# Design review: a nanobody against Polynucleobacter arsenate reductase

The starting design is a nanobody (VHH) that sits against helices and loops of arsenate reductase from Polynucleobacter, using all three CDRs and part of its framework. None of these binders has been made or tested; structures and outcomes alike are computed.

Target sequence: MITLYHNTKCKTSRDTLEILENSGEPHQVVLYLTTPPSEAELRHIIKATGGSVRDILRQKGTPFEELDLGNPQWSDEDLIGFMLQHPILMNRPIAINGNQGALCRPPEKILDLLS

Starting binder: QVQLQESGGGLEQPGGSLRLSCATSGVAMSRLTMGWYRQAPGKQRELVATFLGDRGTAYADFVEGRFTISRDNAKNTVYLQMNGLRPEDTAVYYCHAVSVDVETEKIDSYWGQGTQVTVSS

Structure prediction before any mutation:
């Protein structure tokens, strides 16, 4: 079962969903801006996508600059806190299949998660 | 219209204390992510402390445990308690609020006028 953390306003996210739908793979879609991940879900996403918070931290179109999040002083725990407060900081789309996950940029990376 | 009004700045000695206040109006404070920034002459504005909703707070490294952000929701006011002041803390301190509309992804950023903190040597 694949979970896709999706943003309908993002072309990459829509293209990824199209690939997933065409694959016939069982899946669910989470609109993470309106139904944000819990802390436990976010930590699982980070671990499944390679363990780096900054790899899934979105910059453009977010408060990234206002909050000075490029500053290396911010710990992973700080960044997780910022992302829980502002789900828009979560990069997209992210696909999770059990303990495996990927930031699907480019969209075709979702093919690595199909069974 | 969202308005932010800082107060409590002034002149202090090294090792001294100040308490900054930021009164908010025009929107419920629960809809805002609020924090304190500072800007010294010739430097970029930098984050000092911010709330992370009900999950806690974050502080810049230079704070070194000397400052505490707090709030009183009934008074729509955010505070910065500044202890152990140093000459390098001299700056204009700004209250900042961010709101994000999840449907439009519009980010609104609001700044107060600033309050001057001066720490003599």
């Amino acid at each position: 079962m694949i979970t896709l953390y999706h943003n309908t306003k993002c072309k990459t996210s829509r293209d990824t969903l199209e690939i997933l739908e065409n694959s016939g793979e069982p899946h669910q879609v989470v609109l993470y801006l309106t139904t944000p991940p819990s802390e436990a879900e976010l930590r699982h996403i980070i671990k499944a996508t390679g363990g780096s918070v900054r790899d899934i931290l979105r910059q453009k179109g977010t408060p990234f600059e206002e909050l000075d999040l490029g500053n290396p002083q911010w710990s992973d725990e700080d960044l997780i806190g910022f992302m829980l407060q502002h789900p828009i900081l979560m990069n997209r789309p992210i696909a999770i299949n059990g303990n495996q996950g990927a930031l699907c940029r480019p969209p075709e990376k979702i093919l690595d998660l199909l069974s | 219209q969202v308005q932010l009004q800082e107060s409590g700045g002034g002149l202090e000695q090294p090792g001294g204390s100040l308490r900054l206040s930021c009164a908010t109006s025009g929107v419920a404070m629960s809809r805002l992510t609020m924090g304190w920034y500072r800007q010294a002459p010739g430097k970029q504005r930098e984050l000092v402390a911010t709330f992370l909703g009900d999950r806690g707070t974050a502080y810049a490294d230079f704070v070194e445990g000397r400052f505490t952000i707090s709030r009183d929701n009934a008074k729509n006011t955010v505070y910065l308690q500044m202890n152990g002041l140093r000459p390098e803390d001299t700056a204009v301190y700004y209250c900042h609020a961010v709101s994000v509309d999840v449907e439009t992804e519009k980010i609104d950023s609001y700044w107060g006028q600033g309050t001057q903190v001066t720490v003599s040597s």

Numbering runs sequentially along each chain and follows no antibody scheme. In the binder's CDR3, V98 and I107 rest against target P63, V100 against target I88 and V102 against target L33, while E105 forms a salt bridge with target R58. CDR2 covers target G81 and F82, and T33 of CDR1 hydrogen-bonds to target Q85 and H86. Framework residues Y37, L47 and D61 meet target E66, W74 and Q73, respectively.

Each step is compared with the reference, the best design up to that point.

## 1. V102F and E105I

Introducing V102F and E105I into the binder sharply lowers its predicted affinity. In the reference, both positions touch target L33, and binder E105 also bonds with target N7 and R58. The mutant cannot be placed reliably, so its contacts are unknown. Lost charge pairing or added bulk could be responsible.

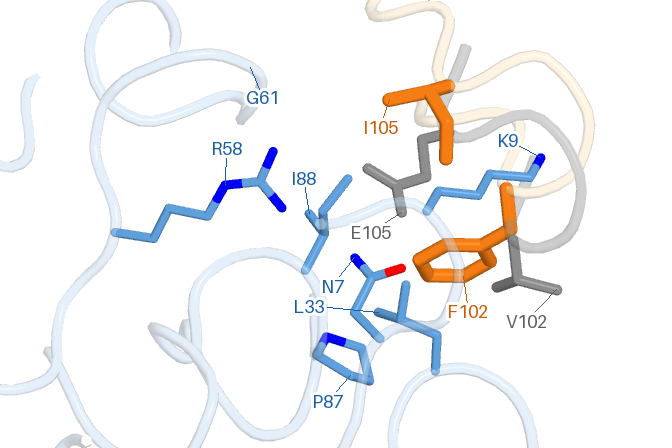
V102F and E105I near target N7, L33, R58 and I88, with old side chains in gray, new ones in orange and target residues in blue. Here and below, any dashes link polar atoms that lie close in one sampled model; the description keeps to bonds found in a majority of the models.

## 2. R55S

The predicted effect of R55S on binding is about neutral. The CDR2 arginine lies against target L84, whereas serine makes no lasting contact, which suggests that this contact contributes little. The starting design remains the reference.

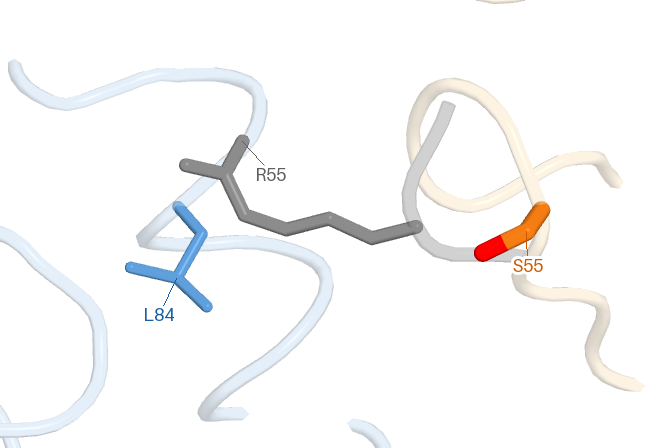
R55S beside target L84.

## 3. E105S

Once E105S is in the sequence, affinity is expected to be lower. Glutamate pairs with target R58, hydrogen-bonds to N7 and lies along K9, L33 and I88. Serine only grazes I88, probably because it has neither the reach nor the charge for these target loops. E105 stays.

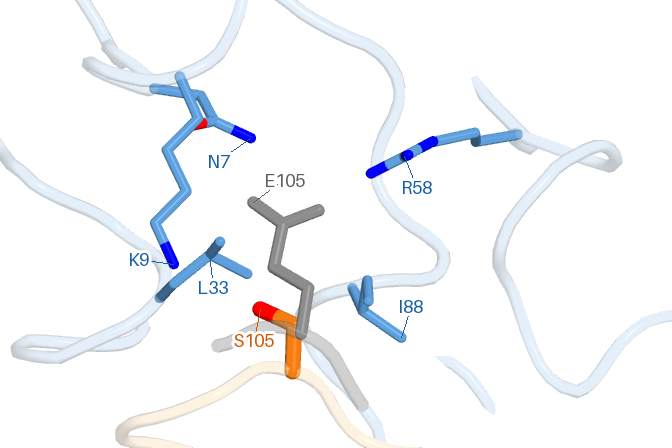
E105S among target N7, K9, L33, R58 and I88.

## 4. V98F

Introducing V98F raises the binder's predicted affinity. Valine at this CDR3 position reaches only target P63, while phenylalanine also meets E66, L67 and H86. The broad ring plausibly buries surface that valine leaves open. The gain comes even though binder T33 loses its hydrogen bonds to target Q85 and H86, and binder L52 leaves target G81. V98F is carried forward.

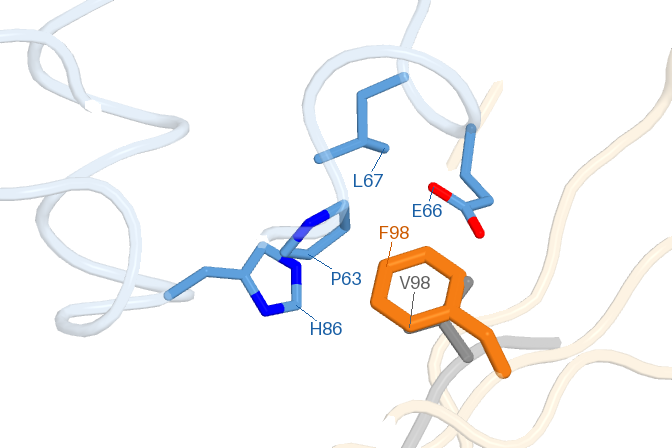
V98F with target P63, E66, L67 and H86.

## 5. L52Y and I107T

The computed effect of L52Y with I107T is unfavorable. In CDR2, tyrosine keeps target F82 and adds G81; in CDR3, threonine keeps target P63 and trades T62 for E66. Hydrogen bonds also appear from binder T33 to target H86 and from the binder's Y59 backbone to target Q73.

These contacts do not explain the decline. A polar group beside target P63 may be costly, but neither mutation is isolated here. The pair is dropped.

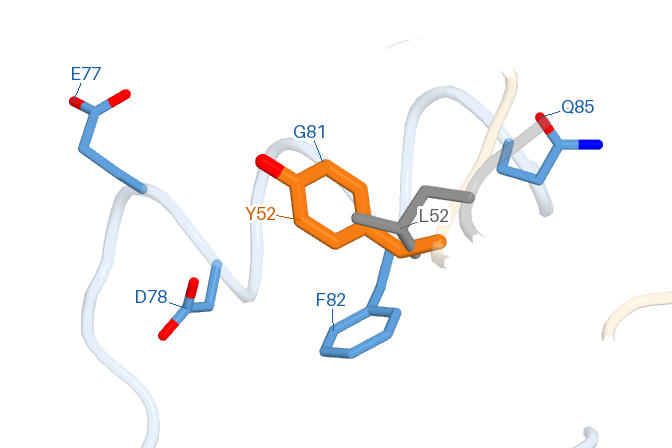
L52Y near target D78, G81, F82 and Q85.

## 6. S30T

With S30T in the sequence, predicted affinity is essentially unchanged. Neither residue at this CDR1 position holds a contact with the target, so the added methyl group seems to have nothing to act on. The reference keeps S30.

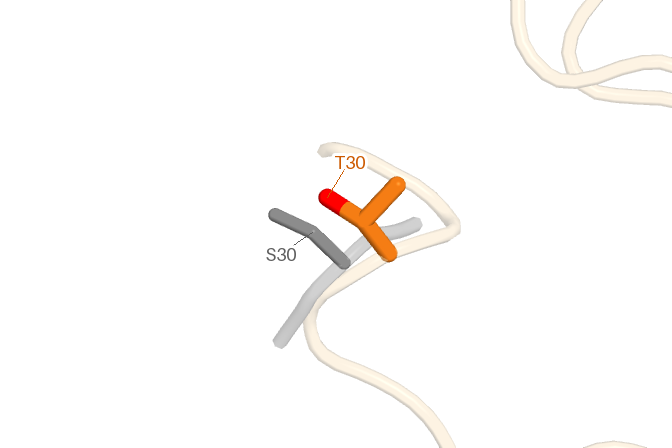
S30T, with no target residue close enough to draw.

## 7. K106R and I107V

Introducing K106R and I107V raises modelled affinity. Binder position 106 has no stable target contact before or after. Valine at 107 stays nonpolar, keeps target T62 and P63, and adds E66.

Elsewhere, the backbones of binder L52 and D54 gain hydrogen bonds to target H86 and Q85, respectively, and binder E103 forms a salt bridge with target K9. Binder T33, R55 and E105 lose their respective packing against target H86, L84 and L33. The benefit cannot be assigned to either mutation, and both join the reference.

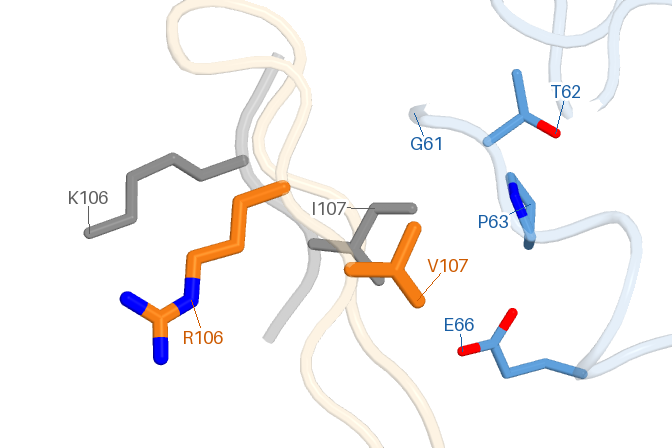
K106R and I107V with target G61, T62, P63 and E66.

## 8. E105D

The predicted effect of E105D on binding is unfavorable. Aspartate preserves the salt bridge to target R58 but loses the hydrogen bond to N7 and the contact with I88. Binder T33 regains contact with target H86. Charge alone appears insufficient at 105, where glutamate's extra methylene probably lets it reach its partners together. E105 stays.

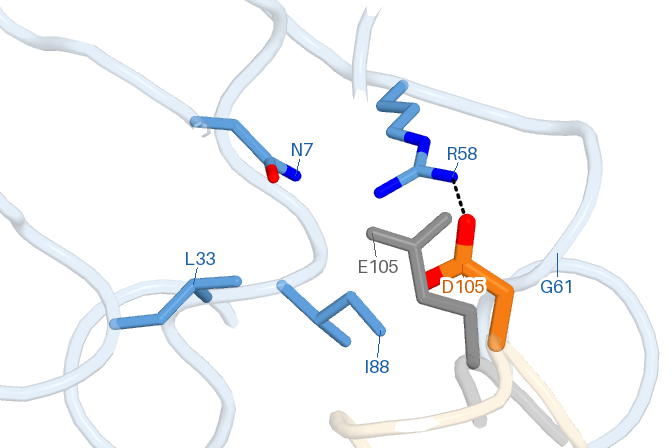
E105D near target N7, R58 and I88.

## 9. S109L

Once S109L is in place, affinity is expected to fall. Leucine settles against target E66, which serine only brushes, and binder T33 and E105 gain contact with target H86 and L33. However, binder F98 loses target E66, V100 loses target P63, and the L52 backbone loses its bond to target H86. The larger residue may unsettle its CDR3 neighbors, and it is not kept.

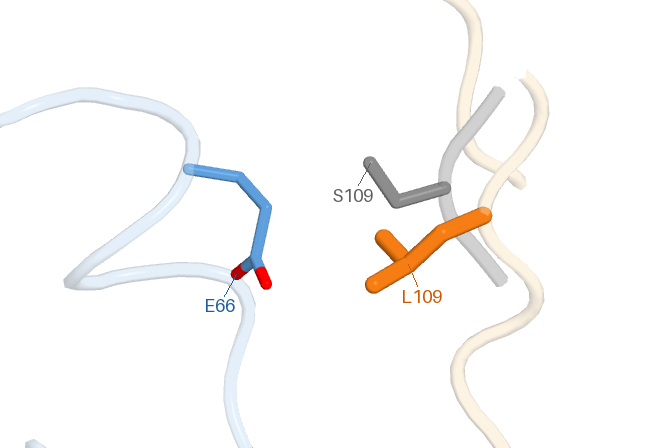
S109L beside target E66.

## 10. L52H and V100L

Introducing L52H and V100L greatly lowers predicted affinity. Histidine still lies against target G81, F82 and Q85, but the backbone hydrogen bond to target H86 disappears. Leucine at 100 retains target I88 and loses P63, perhaps because its branching fits less well than valine's. Either mutation could drive the loss, and both are dropped.

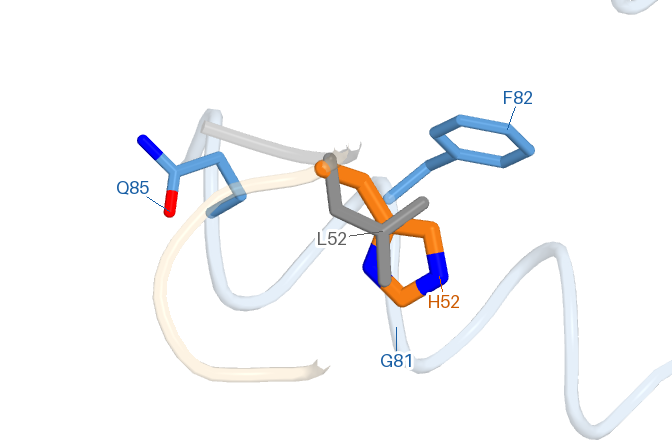
L52H against target G81, F82 and Q85.

## 11. L52Y

The computed effect of L52Y alone is favorable. Tyrosine preserves leucine's contacts with target G81, F82 and Q85 and the backbone bond to H86, and it also touches and hydrogen-bonds to target D78. Binder T33 regains its hydrogen bond to target H86.

A ring tipped with a hydroxyl seems to suit this helix, which offers an acid beside a nonpolar surface. This points to I107T as the liability in step 5, although the backgrounds differ. L52Y enters the reference.

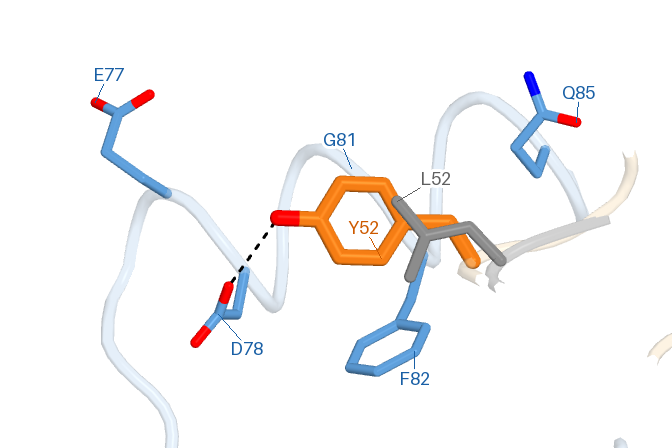
L52Y with target E77, D78, G81, F82 and Q85.

## 12. T50A and Y59P

With T50A and Y59P in the sequence, predicted affinity stays about level. Alanine keeps target F82, and proline rests against target Q73 and W74, where tyrosine only skims W74. Binder T57 picks up target W74 and D78, and a backbone bond to target Q85 passes from binder D54 to G53. Meanwhile, binder Y52 loses its bond to target H86, and binder A58 leaves target W74. Gains and losses appear to cancel, and the reference stands.

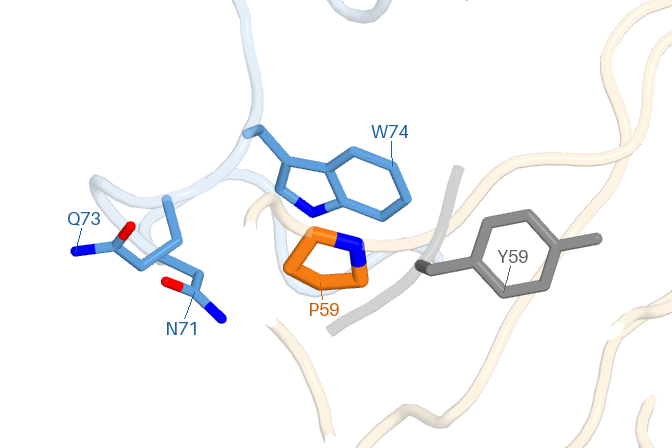
Y59P near target N71, Q73 and W74, with the old binder laid onto the new pose.

## 13. G53N and R55L

Introducing G53N and R55L lowers modelled affinity. Asparagine touches and hydrogen-bonds to target Q85, which glycine hardly reaches, while leucine loses arginine's faint contact there. Binder Y52 also lets go of target D78, and binder T33 loses its bond to target H86. The new bond may come at the cost of a better CDR2 arrangement. Neither mutation is kept.

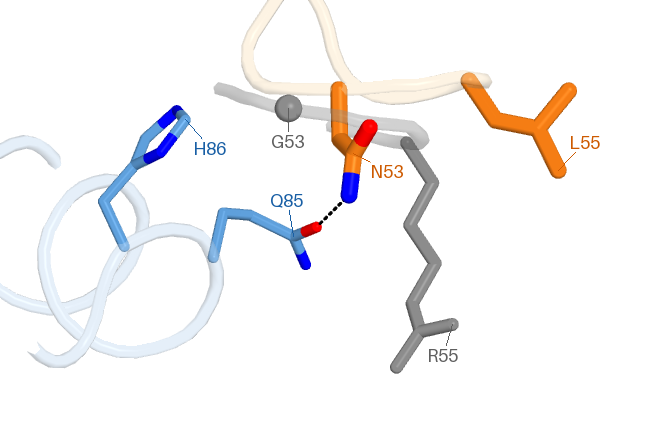
G53N and R55L near target Q85 and H86.

## 14. F98T

The predicted effect of F98T on binding is strongly unfavorable. Phenylalanine fits against target P63, E66, L67 and H86, whereas threonine only grazes P63, E66 and L67, probably leaving the site underfilled. Binder D54 and A58 also lose their holds on target Q85 and F82, though the binder's E103 backbone gains a bond to target K9. F98 stays.

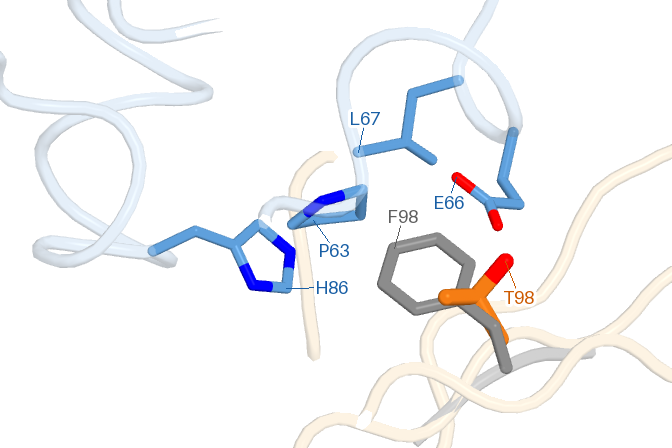
F98T with target P63, E66, L67 and H86.

## 15. T57I

Once T57I is in the sequence, expected affinity is lower. Threonine lightly touches target D78, and isoleucine finds no steady partner. The cost seems indirect: binder Y52 and T33 lose their hydrogen bonds to target D78 and H86, and binder T50 leaves target F82. Threonine may help position CDR2, and it is retained.

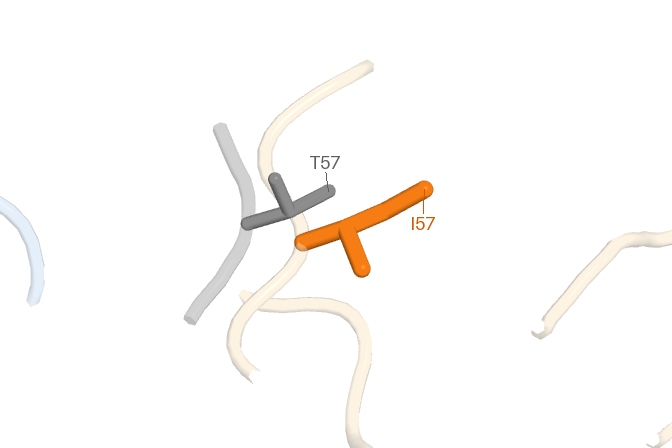
T57I, with no target residue near enough to show.

## 16. G53K and E105G

Introducing G53K and E105G steeply lowers predicted affinity. Lysine reaches target L84 and bonds to Q85 through its backbone, but binder Y52 loses target D78 and its bond to H86. Glycine at 105 gives up the links to target N7 and R58, leaving only glancing contact with G61 and I88. Steps 3 and 8 make E105G a likely contributor, though G53K may add to the loss. Both are dropped.

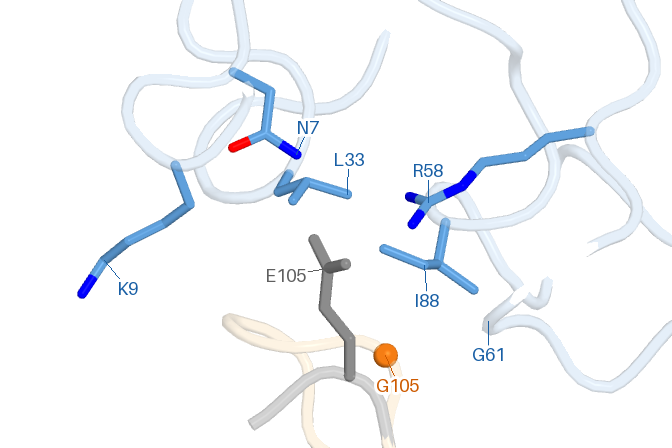
E105G near target N7, R58, G61 and I88.

## 17. F98M

The computed effect of F98M on binding is strongly unfavorable. Methionine keeps target P63, L67 and H86, but both it and binder V107 lose target E66, while the binder's E103 backbone gains a bond to target K9. These modest changes hardly account for so large a drop. A flexible chain may be a poor substitute for a flat, rigid ring, and F98 stays.

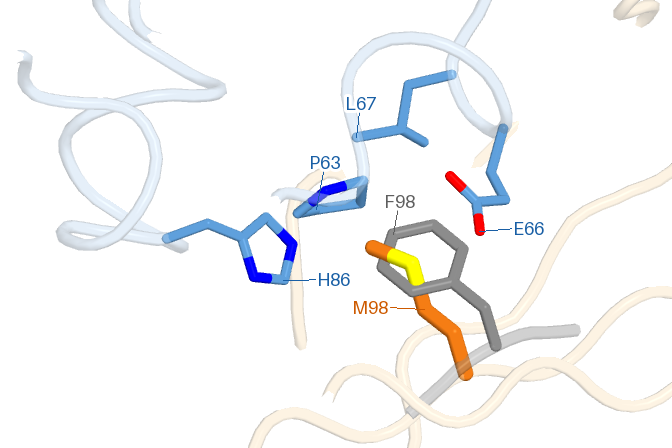
F98M with target P63, E66, L67 and H86.

## 18. F51L and Y59W

With F51L and Y59W in place, affinity is expected to be lower. Leucine loses phenylalanine's faint contacts with target L67 and F82. Tryptophan, like tyrosine, only skims target W74, adding a light touch on Q73. Binder T50 gains target L67, but binder Y52 loses its packing against target D78, and the backbone bonds to target H86 and Q85 disappear. A shift in CDR2 could explain this, and the pair is not kept.

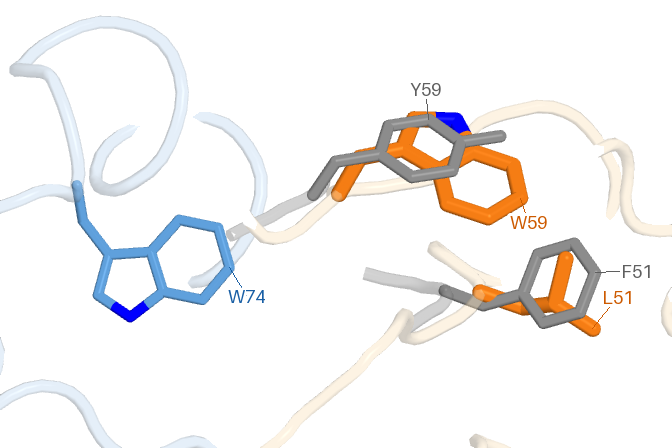
F51L and Y59W with target W74.

## The final design

The best design is the reference from step 11, carrying L52Y, V98F, K106R and I107V. It is predicted to bind far better than the start, and its interface is modelled with confidence.

Final binder: QVQLQESGGGLEQPGGSLRLSCATSGVAMSRLTMGWYRQAPGKQRELVATFYGDRGTAYADFVEGRFTISRDNAKNTVYLQMNGLRPEDTAVYYCHAFSVDVETERVDSYWGQGTQVTVSS

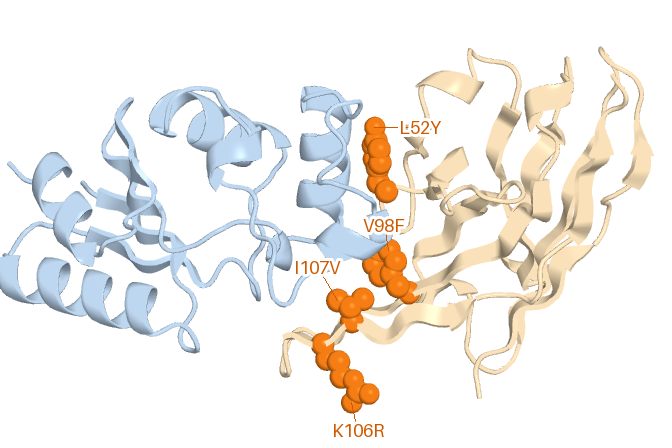
The whole final complex, with the target in pale blue, the binder in pale orange and side chains that differ from the start as orange spheres.

## What this target wants from a binder

The predictions favor phenylalanine at binder position 98, spread over target P63, E66, L67 and H86. They favor glutamate at 105, charged for target R58 and long enough for N7 and I88, and tyrosine at 52, covering target G81 and F82 while bonding to D78. Binder valines at 100 and 107 provide compact nonpolar contact around target P63, although the evidence for them, as for binder R106, comes only from paired mutations.

The predictions disfavor replacing the ring at 98 or shortening the side chain at 105. Larger nonpolar residues at binder 57 and 109 also fare worse, while S30T, R55S and the T50A and Y59P pair make little difference. A new contact tends not to improve predicted binding when it costs binder Y52 its bond to target D78 or draws binder F98 away from target E66.